# Minibinder mutations against a BadM/Rrf2 family regulator

The target is a BadM/Rrf2 family transcriptional regulator from Opitutae.

Target sequence, possibly a single domain of the protein: MELTSFTDYSLRVLIYLTHDRERLSSIDELAEFYGLSRHHVAKIVKRLADLGYLETLRGKNGGLRLGAEPESINIAEVIKGTEPHFNLVECMGGASDTACMIDGHCKLKGALAVARSHFFKHLAEYSLADVALTEDSSRAVGLDV

Starting minibinder sequence: GLSPGGRAAARRRLARRLERMLARYQARTREAAALPTKEERKERLYALPREFRRELARRSDDEELMQRFLKEFITYYMGILQEVEAQ

Modelled complex:
Amino acid sequence: MELTSFTDYSLRVLIYLTHDRERLSSIDELAEFYGLSRHHVAKIVKRLADLGYLETLRGKNGGLRLGAEPESINIAEVIKGTEPHFNLVECMGGASDTACMIDGHCKLKGALAVARSHFFKHLAEYSLADVALTEDSSRAVGLDV
Amino acid sequence: GLSPGGRAAARRRLARRLERMLARYQARTREAAALPTKEERKERLYALPREFRRELARRSDDEELMQRFLKEFITYYMGILQEVEAQ
């Protein structure tokens, strides 16, 4: 089970931006750091800005930075805003034409729904500030601090 | 643009060049780890990820190849850094 690449790098972009909150970063900078295409980063930046997590400034001296305090950015909410769905099995999709053979009697679907609830409940205890890199860790991965 | 066969061949040539670049940076990582003092080792080691990323970005915008080589370098580098920090 994996989060999508889009969600994974959405979280990583936010983590990157915590290391130097006042300086404007660029799409090129993020793309270079994570080995991503400019197009991929642009899509991530647009989504995060639409969700209110980034401030983007247009123009020659423009760029991007966190648009909210790291302490106010909830990890569970970021994941909910960037993942397309959380259907652990086919029958959790609701609109599937494929019926579960034991539908109406299936304890497994209920158990999975509870587990998913615990996943989000646990992650809701974490802010971006809680997962931010330390100054030493930032240096080790090649960031200026 | 290039046909599918031409793109595959161009991509293989790029991959070979990136393999040589990776080997150079792995060697530079080992050289940095062999410097006399812990301070010198860390100072040189900490510069390498940025240098590698910058050179990788100059040579390619092929995301799959960039991801492959960046991950391979960082894995190697972090292993060496962990050994240095444990000393």

All structures and changes in binding described here are computed predictions, not measurements.

## The margins near target Val141 and Glu32

The first mutant, Met78Leu in helix 3 of the binder, leaves predicted binding unchanged. The methionine only grazes target Ala140 and Val141, and the leucine makes no lasting contact. Exchanging one hydrophobic residue for another at so marginal a site seems to cost little. The starting design remains the best design so far.

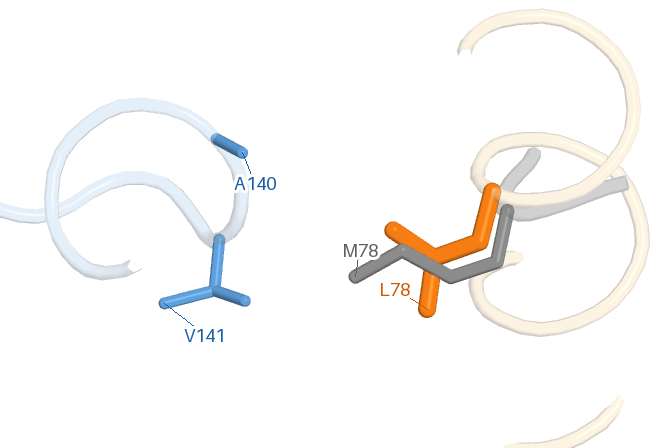
Met78Leu beside target Ala140 and Val141, with the old side chain in gray, the new one in orange and target residues in blue. Throughout, dashed lines are the polar contacts of just the one model drawn; some don't hold up in repeat predictions, and the text doesn't count them.

Arg54Leu, in binder helix 2, is predicted to impair binding severely. The arginine just brushes target Glu32, yet with leucine the binder cannot be placed reliably on the target. So faint a contact does not explain so large a loss, though a hydrophobic side chain may be unwelcome beside an acidic one.

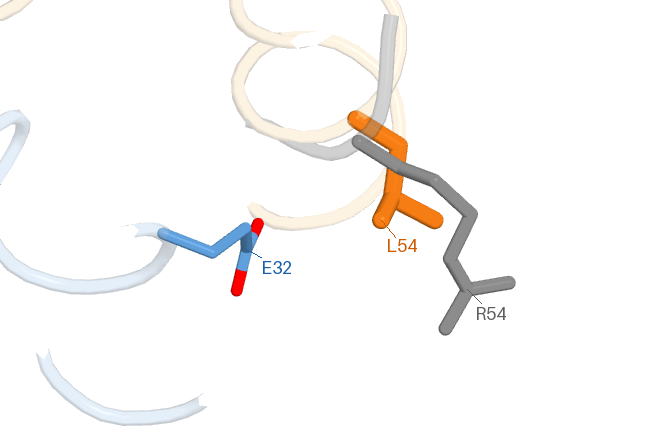
Arg54Leu next to target Glu32.

At the same position, Arg54Gln is predicted to be harmless. Glutamine skims target Glu32 much as arginine does. Read alongside the leucine mutant, this suggests that position 54 needs a polar side chain but can do without a positive charge. With nothing gained, Arg54 stays.

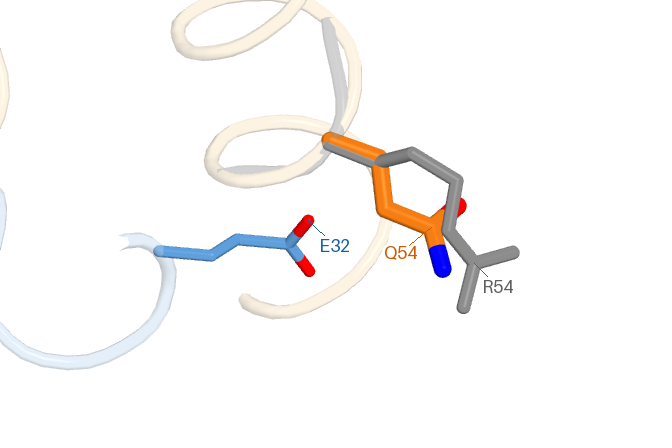
Arg54Gln next to target Glu32.

## The target backbone from Phe33 to Leu36

With Gln67Met, in helix 3, predicted binding is greatly reduced. The glutamine hydrogen bonds to target Tyr9 and to the backbone of target Tyr34 and Gly35, whereas the mutant has no dependable bound arrangement. Methionine is similar in size but lacks an amide to donate and accept hydrogen bonds, so filling the space is probably not enough here.

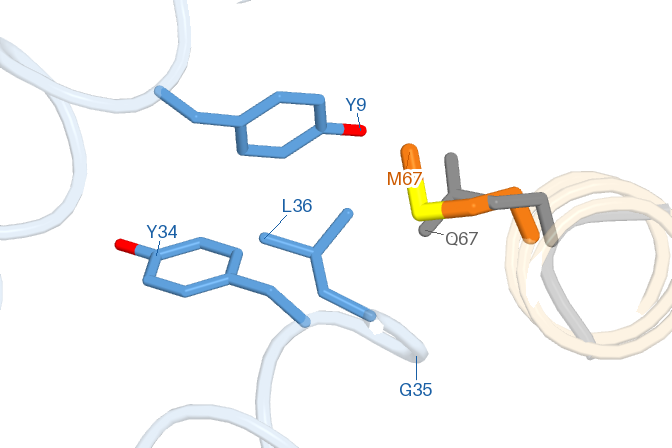
Gln67Met laid onto the earlier design's pose, with target Tyr9, Tyr34, Gly35 and Leu36.

The helix 2 mutant Arg53Ser ranks far lower than the best design so far. The arginine lies against target Glu32 and Phe33 and hydrogen bonds to the backbone of target Phe33 and Val141, bridging segments that are distant in sequence. Serine is presumably much too short to span that gap, and no convincing complex is predicted.

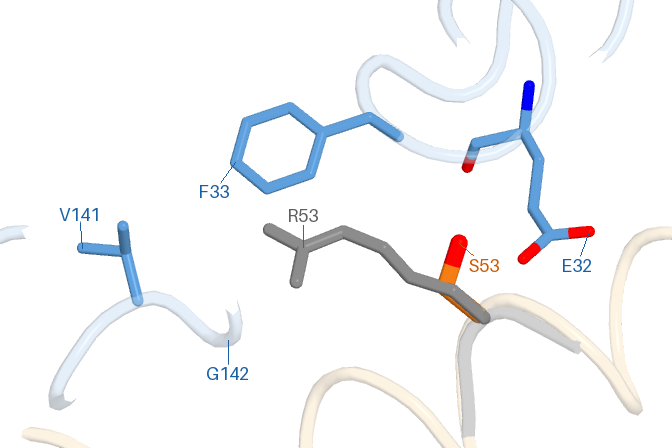
Arg53Ser laid onto the earlier design's pose, with target Glu32, Phe33, Val141 and Gly142.

Met66Arg, in helix 3, is predicted to improve binding. The methionine rests against target Gly35. Arginine keeps that contact and adds a hydrogen bond to the backbone of target Leu36. Loops often leave backbone carbonyls without partners, and a long side chain ending in hydrogen bond donors can reach them, which likely accounts for the gain. This mutant becomes the best design so far, and Arg66 is carried forward.

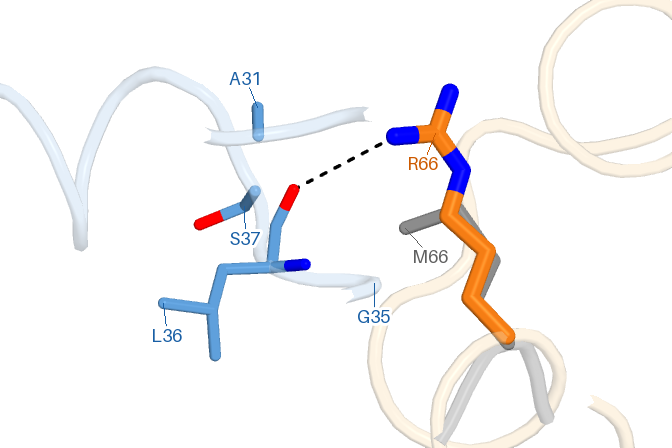
Met66Arg among target Ala31, Gly35, Leu36 and Ser37.

## Target Arg139 to Asp144 and the binder's supporting helices

The double mutant Tyr46Glu/Arg50Glu, in helix 2, is predicted to be very harmful. Before the change, binder Tyr46 leans on target Arg139 and Ala140, and binder Arg50 forms a salt bridge with target Asp144. Afterwards the binder has no well-defined position on the target. Losing the aromatic ring and putting a negative charge near the aspartate could each contribute, and this mutant cannot separate them.

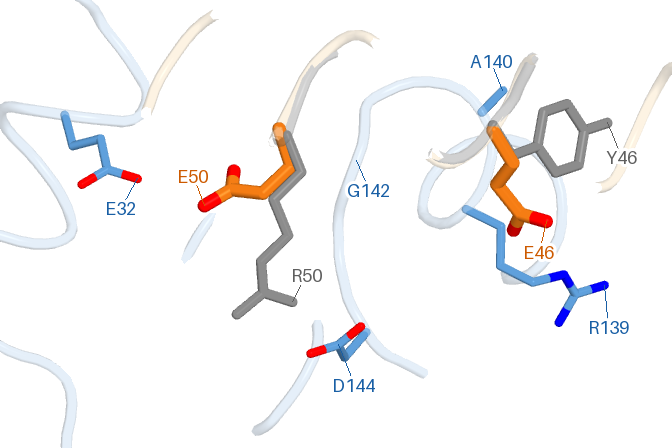
Tyr46Glu/Arg50Glu laid onto the earlier design's pose, with target Arg139, Ala140, Gly142 and Asp144.

Predicted binding is also sharply reduced by Arg50Glu/Leu70His. The charge facing target Asp144 is again reversed, while the helix 3 leucine that sits against target Tyr34 gives way to a more polar ring. No trustworthy complex emerges. Arg50Glu is common to this mutant and the previous one, which makes it a suspect, but it is not tested alone.

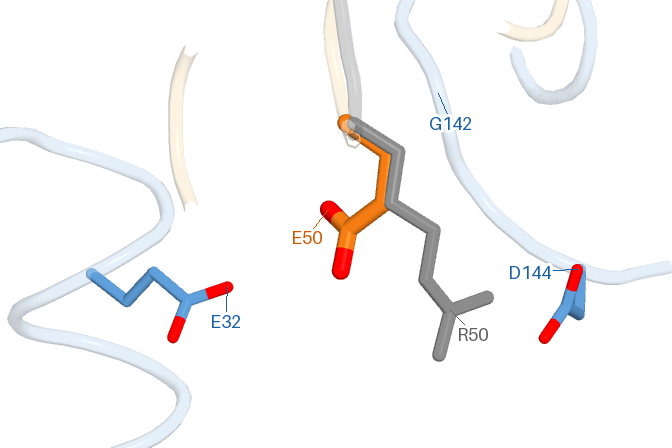
The Arg50Glu mutation laid onto the earlier design's pose, with target Glu32, Gly142 and Asp144.

Thr29Leu, in helix 1, ranks about level with the best design so far. Neither threonine nor leucine is in sustained contact with the target. Elsewhere, binder Pro49 loses its contact with target Val141, at no evident cost. The mutation is not carried forward.

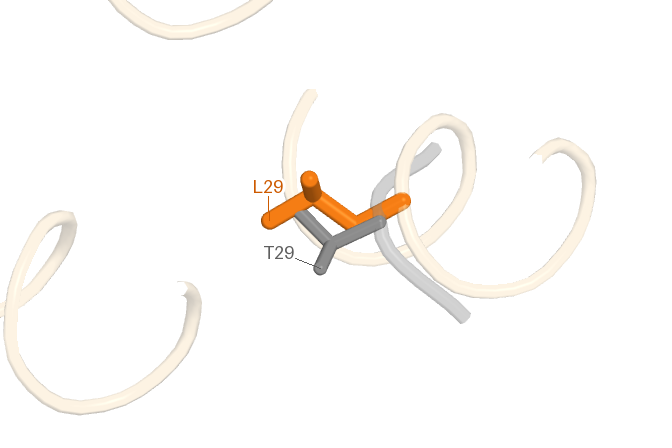
Thr29Leu, with no target residue close enough to be drawn.

In helix 3, Thr75Pro is predicted to impair binding greatly. The threonine has no regular partner on the target, so a lost contact cannot explain why the mutant fails to dock reliably. Proline lacks a backbone amide hydrogen and tends to kink helices. Here it probably distorts the helix that presents binder Gln67, Leu70 and Tyr77 to the target.

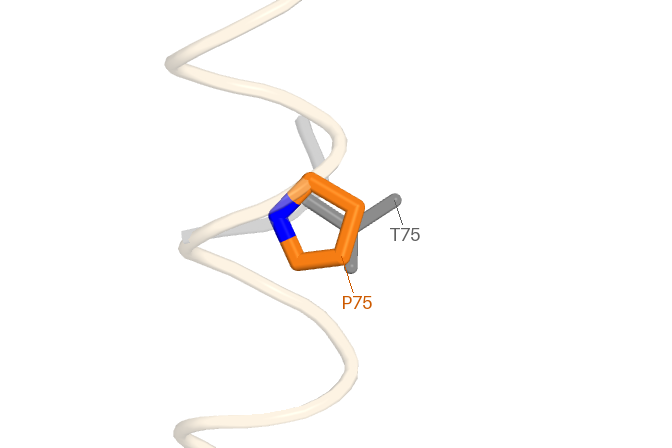
Thr75Pro laid onto the earlier design's pose, with no target residue near enough to be drawn.

With Pro49Leu/Ile74Phe, predicted binding is improved. In helix 2, the proline contacts target Val141, and the leucine extends that contact to target Gly142. In helix 3, the isoleucine has no lasting contact, whereas the larger phenylalanine reaches target Val141. Other binder residues gain contacts too: Arg50 with target Gly142, Arg54 with target Glu32, and Leu81 with target Ala140, as in the starting design.

Fuller hydrophobic cover around target Val141 is a plausible reason, and removing a proline may also steady helix 2, but the gain cannot be assigned to either mutation alone. Both join Arg66 in the best design so far.

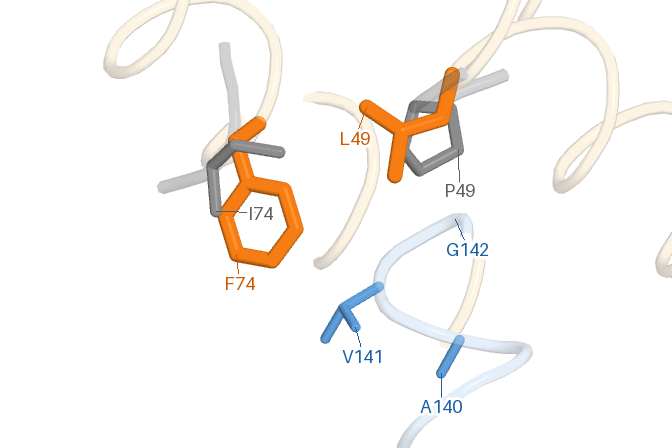
Pro49Leu/Ile74Phe with target Ala140, Val141 and Gly142.

## The patches around target Ala140, Phe33 and His40

Tyr46Met/Arg53Gln ranks much lower than this updated design. The mutations remove the ring that lies on target Arg139 and Ala140, along with the arginine that links the backbone of target Phe33 and Val141. The resulting complex is too uncertain for new contacts to be read. Glutamine may, like serine, be too short for position 53, although the methionine could share the blame.

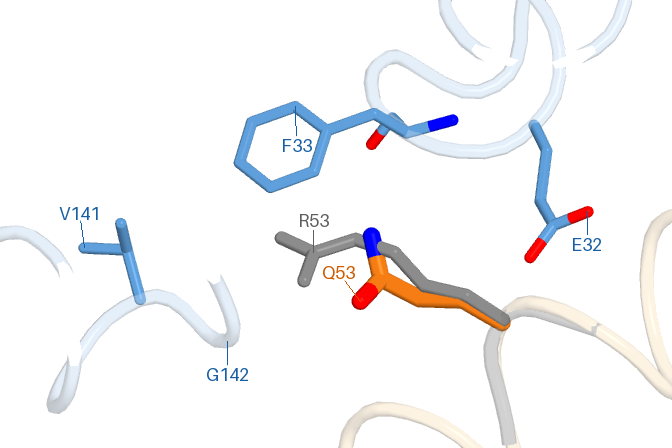
The Arg53Gln mutation laid onto the earlier design's pose, with target Glu32, Phe33, Val141 and Gly142.

The pair Tyr46Asp/Glu63Ile is predicted to be highly harmful. Binder Glu63, in helix 3, touches target Leu36 and hydrogen bonds to target His40 and to both the side chain and backbone of target Ser37. An isoleucine side chain can make none of those hydrogen bonds, and the tyrosine ring by target Arg139 and Ala140 is lost at the same time. The mutant has no credible binding mode, and either change could be responsible.

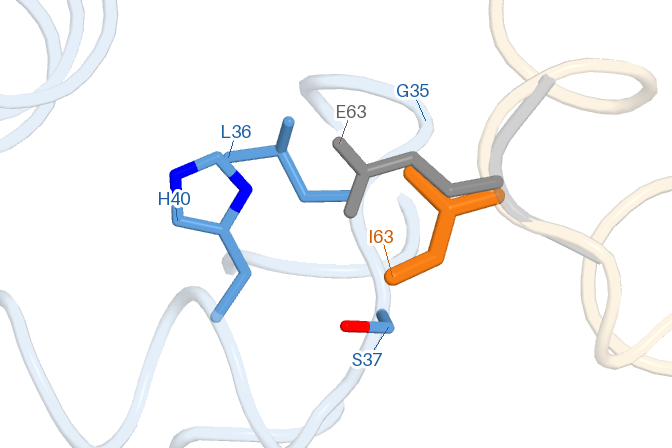
The Glu63Ile mutation laid onto the earlier design's pose, with target Gly35, Leu36, Ser37 and His40.

Tyr77Lys, in helix 3, strongly reduces predicted binding. The tyrosine hydrogen bonds to the backbone of target Ala140, and with lysine the binder's placement becomes unreliable. Lysine can also donate hydrogen bonds, so the site may depend on a rigid ring to position the donor. A positive charge near target Arg139 could be a further penalty.

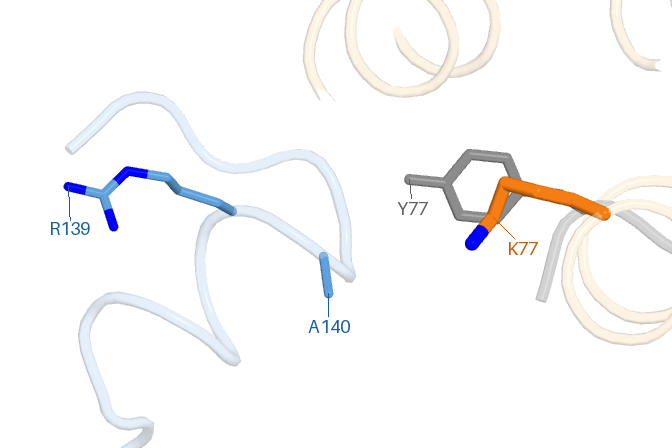
Tyr77Lys laid onto the earlier design's pose, with target Arg139 and Ala140.

Glu63Gln/Arg66Met ranks far lower than the best design so far. Glutamine keeps the contact with target Leu36 and the hydrogen bonds to target His40 and the Ser37 backbone, but loses the bond to the serine's side chain. Methionine, the original residue at position 66, rests on target Gly35 and Leu36 without arginine's backbone hydrogen bond. Further away, binder Leu49 parts from target Gly142, and binder Arg53 loses its hydrogen bond to target Phe33.

Undoing Met66Arg probably explains some of the drop, and removing the charge at position 63 may weaken the bonds that remain there. The share of each is unknown.

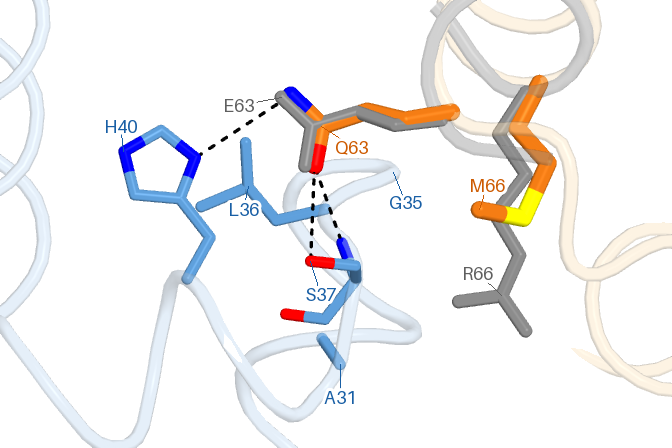
Glu63Gln/Arg66Met with target Ala31, Gly35, Leu36, Ser37 and His40.

For Tyr46Trp/Tyr77Leu, predicted binding is heavily reduced. Tryptophan keeps an aromatic surface at the position facing target Arg139 and Ala140 but is bulkier, while leucine has no hydroxyl to offer the backbone of target Ala140. No dependable complex is found. Since the change at position 77 might be enough to cause this, the mutant does not settle whether tryptophan fits at position 46.

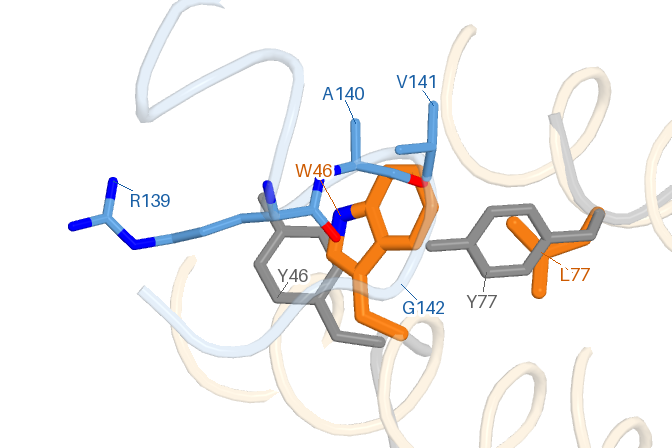
Tyr46Trp/Tyr77Leu laid onto the earlier design's pose, with target Arg139, Ala140, Val141 and Gly142.

On its own, Tyr46Asp is predicted to impair binding severely. With the ring gone from target Arg139 and Ala140, the binder again lacks a clear docking position. An acidic residue might seem a natural partner for the target's arginine, but the result suggests that tyrosine's broad surface matters more than an opposite charge. This mutation is enough to produce a large loss, so the earlier Tyr46Asp/Glu63Ile mutant says little about isoleucine at position 63.

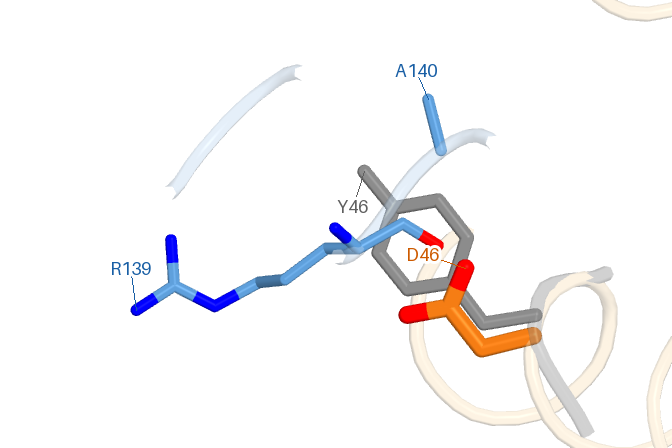
Tyr46Asp laid onto the earlier design's pose, with target Arg139 and Ala140.

Glu63Pro/Phe74Leu is predicted to be very harmful. Proline touches target Ser37, but glutamate's hydrogen bonds to target Ser37 and His40 are gone, as is its contact with target Leu36. At position 74, leucine fails to keep phenylalanine's contact with target Val141, although binder Met78 now meets that valine. Both a polar and a hydrophobic patch are disturbed, and either may drive the loss.

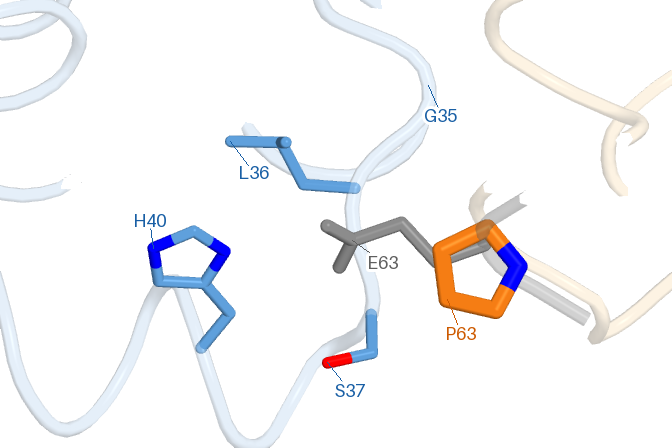
The Glu63Pro mutation with target Gly35, Leu36, Ser37 and His40.

Arg53Lys ranks lower than the best design so far. Lysine preserves the hydrogen bonds to the backbone of target Phe33 and Val141 and still lies against the phenylalanine. However, it loses the contact with target Glu32, and binder Gln67 no longer rests against target Gly35. The loss is milder than with serine, which suggests that a long, positively charged side chain does much of the job, while arginine's broad guanidinium group fits the site more fully.

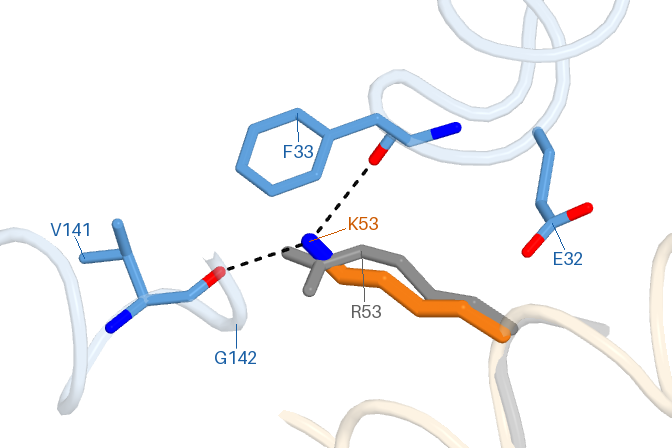
Arg53Lys with target Glu32, Phe33, Val141 and Gly142.

## The whole interface

The best design overall carries Pro49Leu/Met66Arg/Ile74Phe. It ranks far higher than the starting design, and its interface is predicted with confidence.

Final minibinder sequence: GLSPGGRAAARRRLARRLERMLARYQARTREAAALPTKEERKERLYALLREFRRELARRSDDEELRQRFLKEFFTYYMGILQEVEAQ

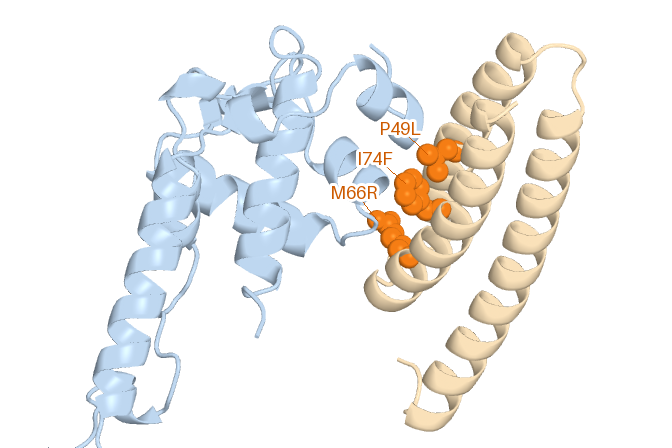
The final complex, with the target in pale blue, the binder in pale orange and the side chains changed by Pro49Leu/Met66Arg/Ile74Phe as orange spheres.

Along target Tyr34 to His40, the predictions favor polar side chains on helix 3 that can hydrogen bond to exposed backbone. Binder Glu63 serves target Ser37 and His40, binder Arg66 serves target Leu36, and binder Gln67 serves target Tyr34 and Gly35 as well as Tyr9. Beside them, binder Leu70 covers target Tyr34. Binder position 53 links target Phe33 to Val141 and calls for a long, positively charged donor, with arginine preferred over lysine.

Along target Arg139 to Gly142, the predictions favor large hydrophobic and aromatic side chains. Binder Tyr46 and Leu81 cover target Ala140, binder Tyr77 hydrogen bonds to its backbone, and binder Leu49 and Phe74, introduced together, flank target Val141. A positive charge at binder position 50 complements target Asp144, though the mutational evidence comes only from double mutants.

The predictions argue against methionine in place of Gln67, a short residue at position 53, aspartate at 46 and lysine at 77. Little or no contact does not make a binder position safe to change: position 54 appears to need a polar residue, and proline at position 75, within helix 3, is best avoided.